Engineer: The target is Phage head morphogenesis domain-containing protein, from Actinomycetes.

Target sequence: MSYRDTLVQLADDTERQALTIYSRFLAGELSRDETVAYLAAVIARGNAQAVTLADLALASELMVQLGEAVPVTGTVLPSGDTDRLTRAASTVLVVAETSPVPDAIVSRLARSEPLETAAKAYSQGMSESKLVRGWVRQKSANACQLCQWWWRDGRVWPASHPMPTHKGCTCTPKPVVRDDIQQLSYTKRGQSYDQYRAGLDRRAGH

Starting minibinder: NKLKEIIEKNLKYFQKLLDKIDEARVEGDKEKVKKIVKYIKKNPRYKKFQKEVKKESKKIKKERKKA

Predicted complex (target, then binder):
Amino acid sequence: MSYRDTLVQLADDTERQALTIYSRFLAGELSRDETVAYLAAVIARGNAQAVTLADLALASELMVQLGEAVPVTGTVLPSGDTDRLTRAASTVLVVAETSPVPDAIVSRLARSEPLETAAKAYSQGMSESKLVRGWVRQKSANACQLCQWWWRDGRVWPASHPMPTHKGCTCTPKPVVRDDIQQLSYTKRGQSYDQYRAGLDRRAGH
Amino acid sequence: NKLKEIIEKNLKYFQKLLDKIDEARVEGDKEKVKKIVKYIKKNPRYKKFQKEVKKESKKIKKERKKA
Repeated sequence: MSYRDTLVQLADDTERQALTIYSRFLAGELSRDETVAYLAAVIARGNAQAVTLADLALASELMVQLGEAVPVTGTVLPSGDTDRLTRAASTVLVVAETSPVPDAIVSRLARSEPLETAAKAYSQGMSESKLVRGWVRQKSANACQLCQWWWRDGRVWPASHPMPTHKGCTCTPKPVVRDDIQQLSYTKRGQSYDQYRAGLDRRAGH
Repeated sequence: NKLKEIIEKNLKYFQKLLDKIDEARVEGDKEKVKKIVKYIKKNPRYKKFQKEVKKESKKIKKERKKA
């Protein structure tokens, strides 16, 4: 399972838990204060998992590109944590009260938070890495107009430039290593290892 | 494929420690995150993983020279 697919699954799981909490609030099983606290806690956990996932995904991608062990850096959470999420959850409950689509209001917060957090953590990891000179946006197949425009036909952005995102964005960066570092041949040609291996098998008559 | 399998097996082995990293991140305990990462790096299974990655890399680079 790719980094993007795993990240989307994390966002889906966080969203599902948040919608369950919201449903219990509507059923009278949770007070408003309990609902705010549980929503903030679930999203904080989703965000923590998103940072760890991004940290591991960057290291794994560099290991695949270089064929060397690349250590995990232990990236820390972005600022704006518990107090911000408590305020965001409280605001979402107010907005949902008068919304014709209250579940969508809850979902947008719960889903977008881990997606955005992972993008920030991955961008921070790339900017701090001595191995990375830049990155290319890997837009999703269903990328919105903004993400297609940000893709810029595969432009390589500087490592110091964070990848821009919007609410619900599932695009991920692909790091570009420094020119003086030798990459595995299949990563230079844009192939996955699986694609490269299949080519070898076809040449051998399989 | 094999390099990815080696990486994925290592991640599964350390899953409990990765869960503790997530808990430390929620708590805002930056020093505990660093301590757990350092503990993983000292583990003999992590050192074996590094050797496995290097071995597979040499094999891939040898195949590259033939192509």

Analyst: All structures and binding changes here are computed predictions, not laboratory measurements.

Engineer: What does the binder edit R25M do to complex formation?

Analyst: Complex formation is predicted to be strongly disfavoured. R25, in the binder's first helix, lies against target A48, V51 and L77, hydrogen-bonds to T52 and forms a salt bridge with D55. With methionine, the design has no reliable placement on the target. Methionine is long and flexible but lacks arginine's charged, hydrogen-bonding tip, which probably accounts for the loss. The starting design stays the parent, the one each edit builds on.

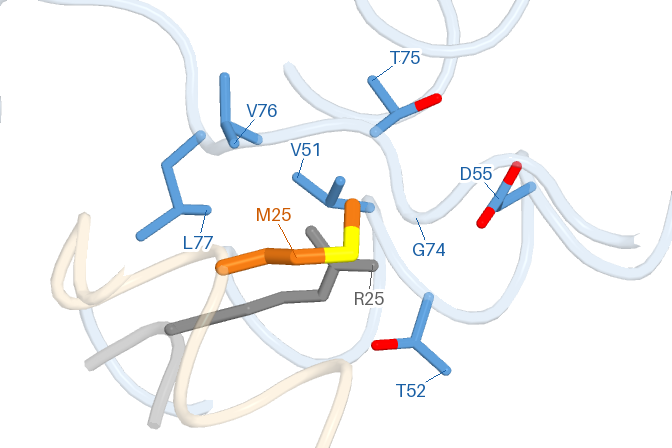
R25M laid onto the parent's pose, with the old side chain gray, the new one orange and target residues including V51, T52 and D55 blue. Only one of the repeated predictions is pictured each time, with dashes for its possible hydrogen bonds; the text goes by what most predictions agree on, which may be fewer bonds.

Engineer: Is E56D, in the binder's third helix, tolerated without loss of affinity?

Analyst: No, predicted affinity falls. E56 has no lasting contact with the target, yet the aspartate design finds no convincing pose. The contacts don't explain this, though aspartate's lower tendency to form helices may contribute.

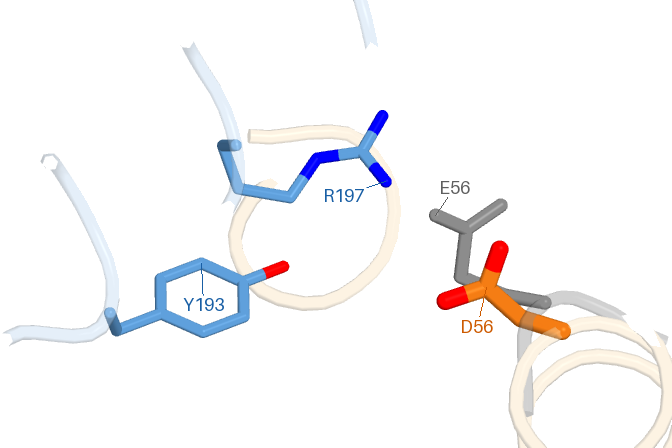
E56D on the binder, with target Y193 and R197.

Engineer: Is E56I likely to strengthen binding?

Analyst: No, it is predicted to weaken it, and the pose again becomes uncertain. Aspartate keeps the charge and isoleucine removes it, so charge alone cannot explain both results. Glutamate may support this helix better than either, and it stays.

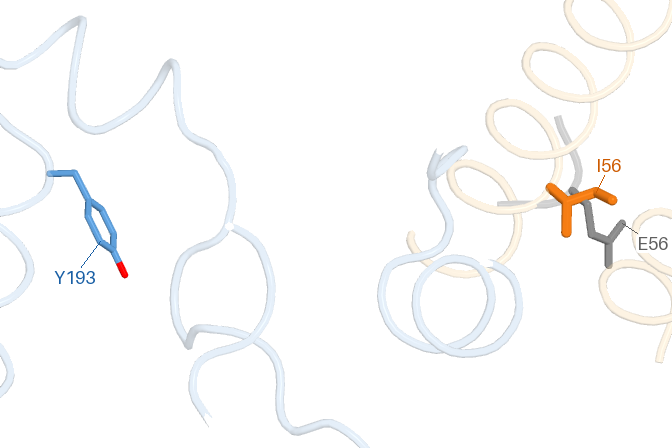
E56I on the binder, with target Y193.

Engineer: Tell me whether the L3F design gains or loses affinity.

Analyst: It loses predicted affinity. L3, early in the first helix, rests on target V64, while the larger phenylalanine meets G67 and L184 instead. Binder E63 picks up target L200, but R25 loses its salt bridge to target D55. The ring may shift how the binder sits.

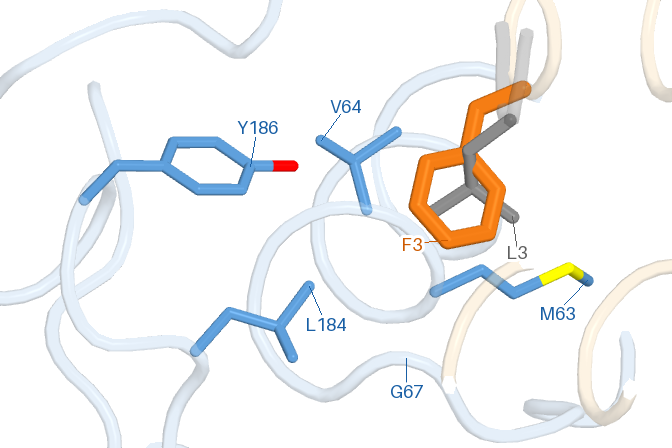
L3F, with target residues including V64, G67 and L184.

Engineer: Suppose someone swaps in Q50S. Is that an upgrade for binding?

Analyst: No, the prediction is more of a wash. Q50, in the third helix, leans on target A69, which the shorter serine hardly reaches. Meanwhile, binder V33 gains contact with target V76, and binder Y46 hydrogen-bonds to the backbone of target V70. These changes may cancel out. The parent keeps Q50.

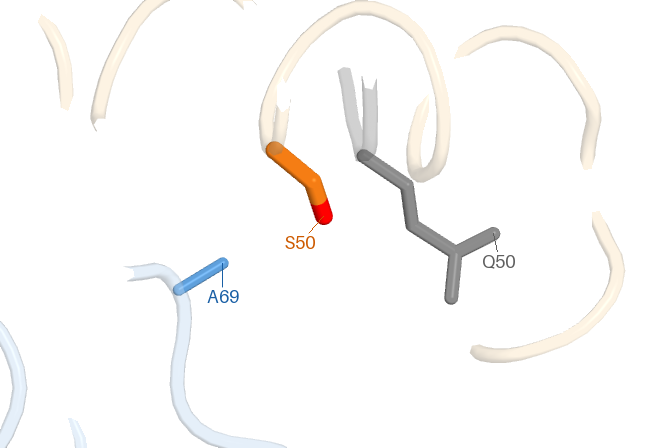
Q50S, with target A69.

Engineer: True or false: the R64H design outperforms the parent in binding.

Analyst: False, the two are predicted to roughly tie. R64, late in the third helix, only grazes target Q183, whereas histidine settles against S185. That new contact brings no evident benefit, so the edit is not carried forward.

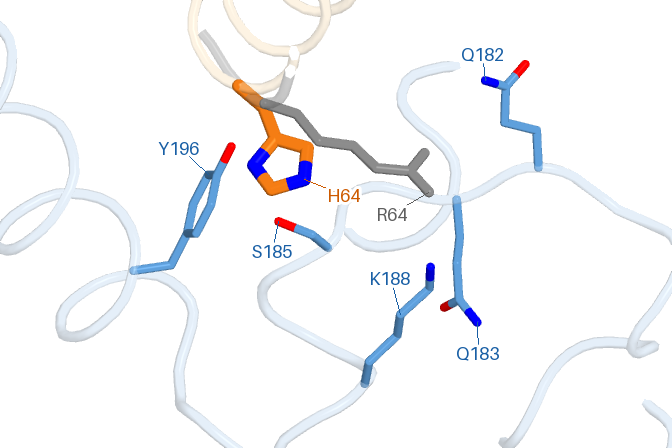
R64H, with target residues including Q183 and S185.

Engineer: Predict the effect of R25E on complex formation.

Analyst: It is expected to be heavily disfavoured, and no dependable pose emerges. Glutamate cannot replace arginine's salt bridge to target D55 or donate a hydrogen bond to T52. In the parent's arrangement it would also bring a negative charge near D55, probably adding repulsion.

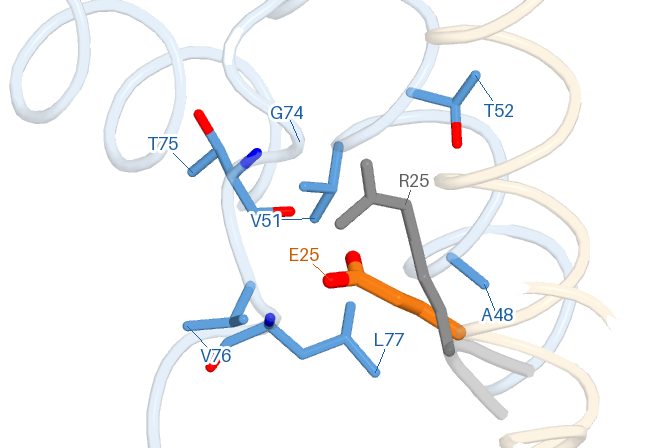
R25E laid onto the parent's pose, with target residues including A48, V51 and T52.

Engineer: Can the binder take D22M without losing affinity?

Analyst: No, modelled affinity drops. D22, in the first helix, touches target Q49 and hydrogen-bonds to T52, while methionine keeps only Q49. Binder K4 and V26 gain contacts with target V64 and A48, respectively, and binder E23 forms a salt bridge with target R45, but binder L11 leaves target L56. The gains apparently fail to make up for losing T52 and L56.

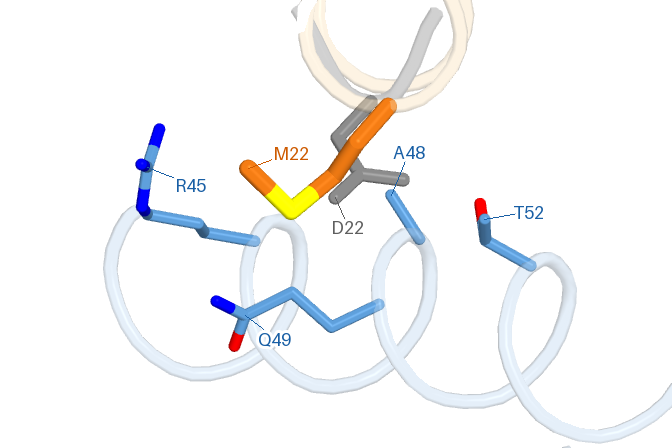
D22M, with target R45, A48, Q49 and T52.

Engineer: Is I60V likely to make binding stronger?

Analyst: No, weaker binding is predicted. Neither isoleucine nor valine holds a steady target contact at this third-helix position, so the contacts offer no explanation. Removing a methyl group might loosen the binder's own packing.

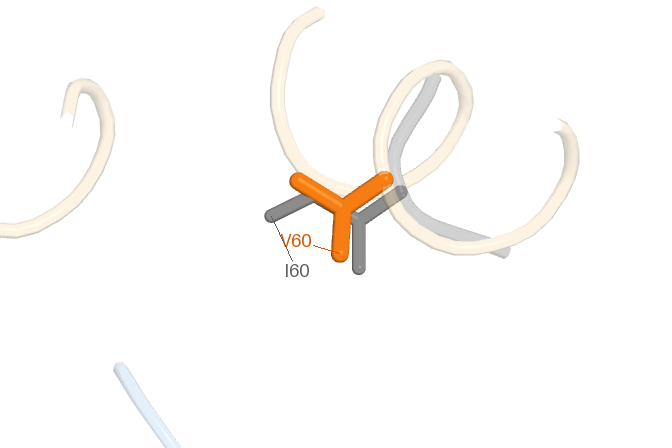
I60V, with the parent laid onto the new pose and no target residue close enough to draw.

Engineer: Does the K61Q design gain or lose affinity?

Analyst: Neither; computed affinity is about the same. K61, in the third helix, brushes target L66, E68 and L184, and glutamine brushes only L66. Binder R25 also loses its salt bridge to target D55 without an evident cost, which suggests that arginine offers more than that bridge. The starting design is still the parent.

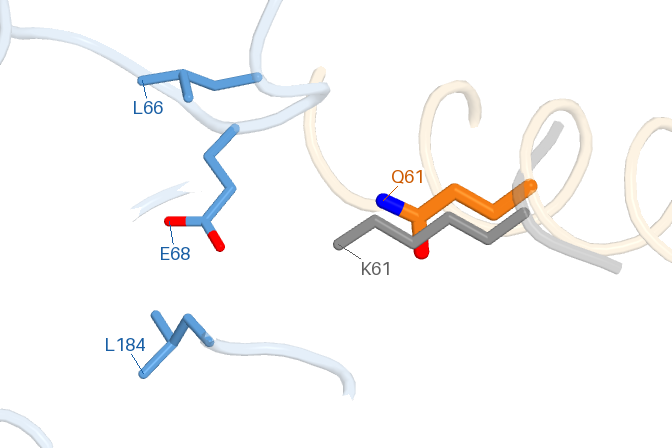
K61Q, with target L66, E68 and L184.

Engineer: Would swapping in V53K be an upgrade for binding?

Analyst: No, it is a large predicted downgrade. V53, in the third helix, sits against target E68, and the lysine design has no trustworthy pose. Lysine beside glutamate sounds attractive, but a salt bridge needs suitable geometry. This spot probably suits a compact, nonpolar side chain better than a long, charged one.

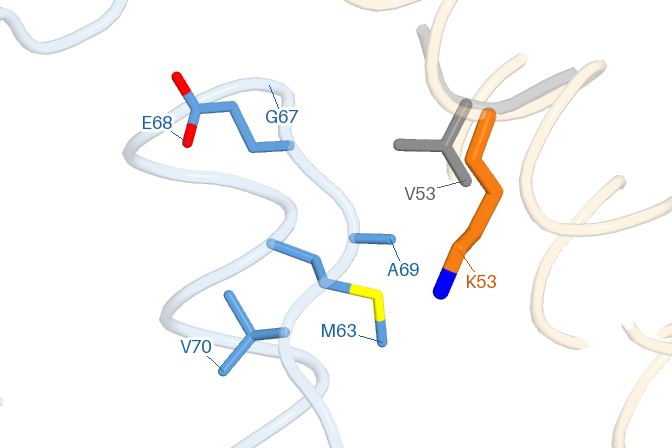
V53K laid onto the parent's pose, with target residues including M63, E68 and A69.

Engineer: True or false: the D22I design binds better than the parent.

Analyst: True, it is predicted to outperform it by a wide margin. Isoleucine keeps the contact with target Q49 and replaces aspartate's hydrogen bond to T52 with packing against that residue. Binder V37 also meets target V72, and binder F49 meets target A69. Since methionine fares worse here, being nonpolar is not enough. Isoleucine branches close to the backbone, which may let it fit against T52 where methionine does not. This design becomes the parent.

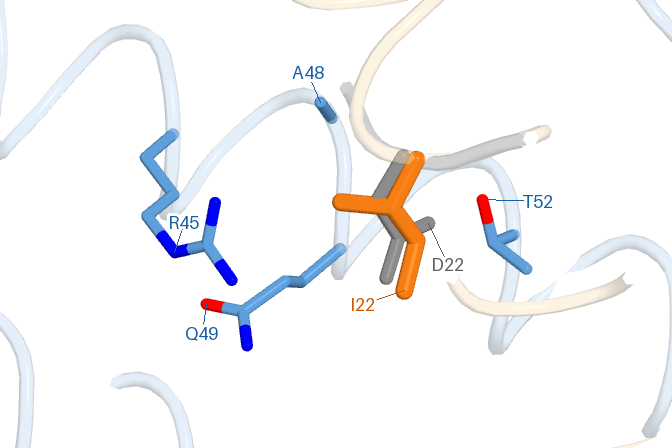
D22I, with target R45, A48, Q49 and T52.

Engineer: How does adding K41H affect complex formation?

Analyst: Complex formation is predicted to be favoured. K41, in the second helix, contacts P71 in a target loop. Histidine keeps that contact, lies against target V72 and hydrogen-bonds to its backbone, although binder V37 loses touch with V72. A ring that can both pack and hydrogen-bond plausibly suits a loop with backbone groups available. The parent now carries D22I and K41H.

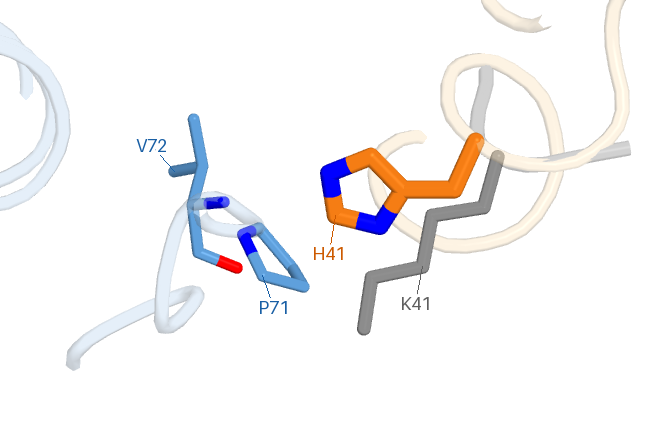
K41H, with target P71 and V72.

Engineer: Is R25F tolerated on this parent?

Analyst: No, predicted affinity falls sharply. Here R25 contacts target A48 and V51, pairs with D55, and hydrogen-bonds to T52 and the backbone of T75. Phenylalanine leaves the design without a credible pose. Like methionine and glutamate, it lacks a positive, hydrogen-bond-donating tip, and bulk appears to be no substitute.

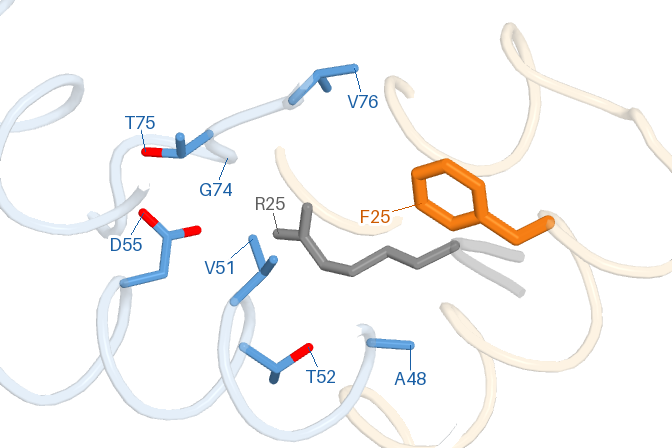
R25F laid onto the parent's pose, with target residues including T52, D55 and T75.

Engineer: Is K30Q likely to strengthen binding?

Analyst: No, it is predicted to be about neutral. Lysine and glutamine both rest on target V76 from the second helix, so that contact seems not to need a charge. Binder V53 gains target G67 and binder S57 gains target L184, without clear benefit. The parent keeps K30.

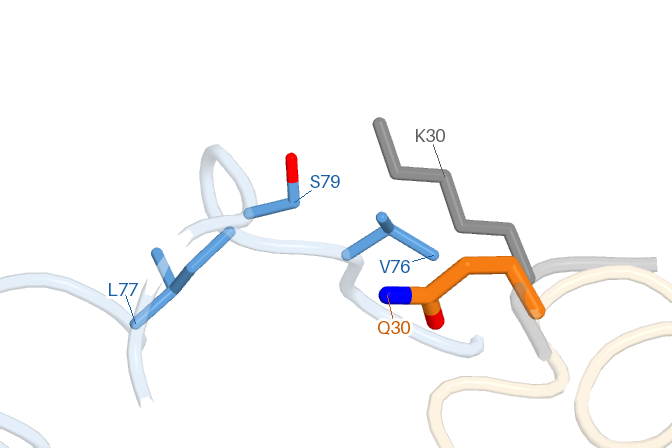
K30Q, with target V76, L77 and S79.

Engineer: Tell me whether the I7N design gains or loses affinity.

Analyst: It gains predicted affinity. I7, in the first helix, lies against target M63. Asparagine preserves that contact and adds a hydrogen bond to target S60, which isoleucine's side chain cannot make. Binder K34 also gains a hydrogen bond to the backbone of target T73, and binder V53 reaches target M63. Giving S60 a polar partner probably helps, though those other contacts may contribute. The edit is kept.

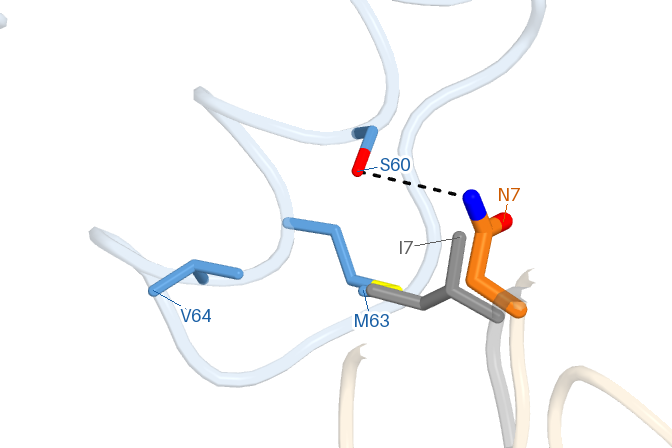
I7N, with target S60, M63 and V64.

Engineer: Which design is best overall?

Analyst: The one carrying I7N, D22I and K41H. It is predicted to bind far better than the start, and its interface is modelled with confidence.

Final sequence: NKLKEINEKNLKYFQKLLDKIIEARVEGDKEKVKKIVKYIHKNPRYKKFQKEVKKESKKIKKERKKA

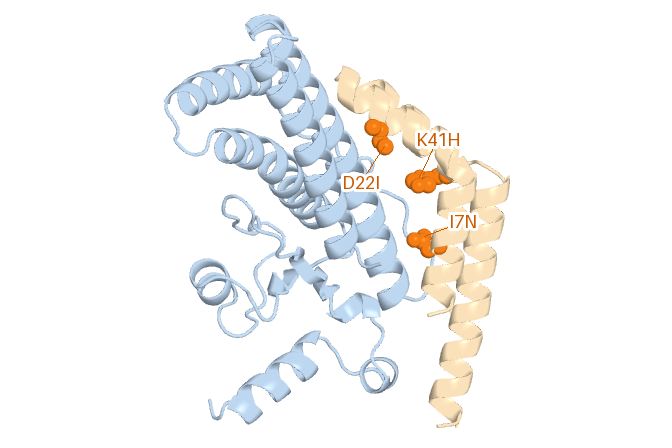
The whole final complex, with the target pale blue, the binder pale orange and the side chains changed by I7N, D22I and K41H as orange spheres.

Engineer: What does this target want from a binder?

Analyst: Along the first helix, the predictions favour arginine at binder position 25, reaching target T52, D55 and the T75 backbone. They favour branched, nonpolar isoleucine at 22 against target Q49 and T52, and a small amide at 7 that bonds to target S60 while touching M63. Binder L11 and L18 cover target L56, and binder E23 pairs with target R45, though no edit tests those positions.

Along the target's loop, they favour packing combined with backbone hydrogen bonds, as binder H41 provides at target V72. Binder K34 and S57 also bond to that loop's backbone, while K30, V33, F49 and Q50 lie against it. Compact valine suits binder position 53, beside target M63 and E68.

The predictions argue most strongly against methionine, glutamate or phenylalanine at binder position 25 and lysine at 53. They also disfavour methionine at 22 and phenylalanine at 3. Binder E56 and I60 are worth keeping too: neither holds a steady target contact, yet each replacement tried lowers predicted binding.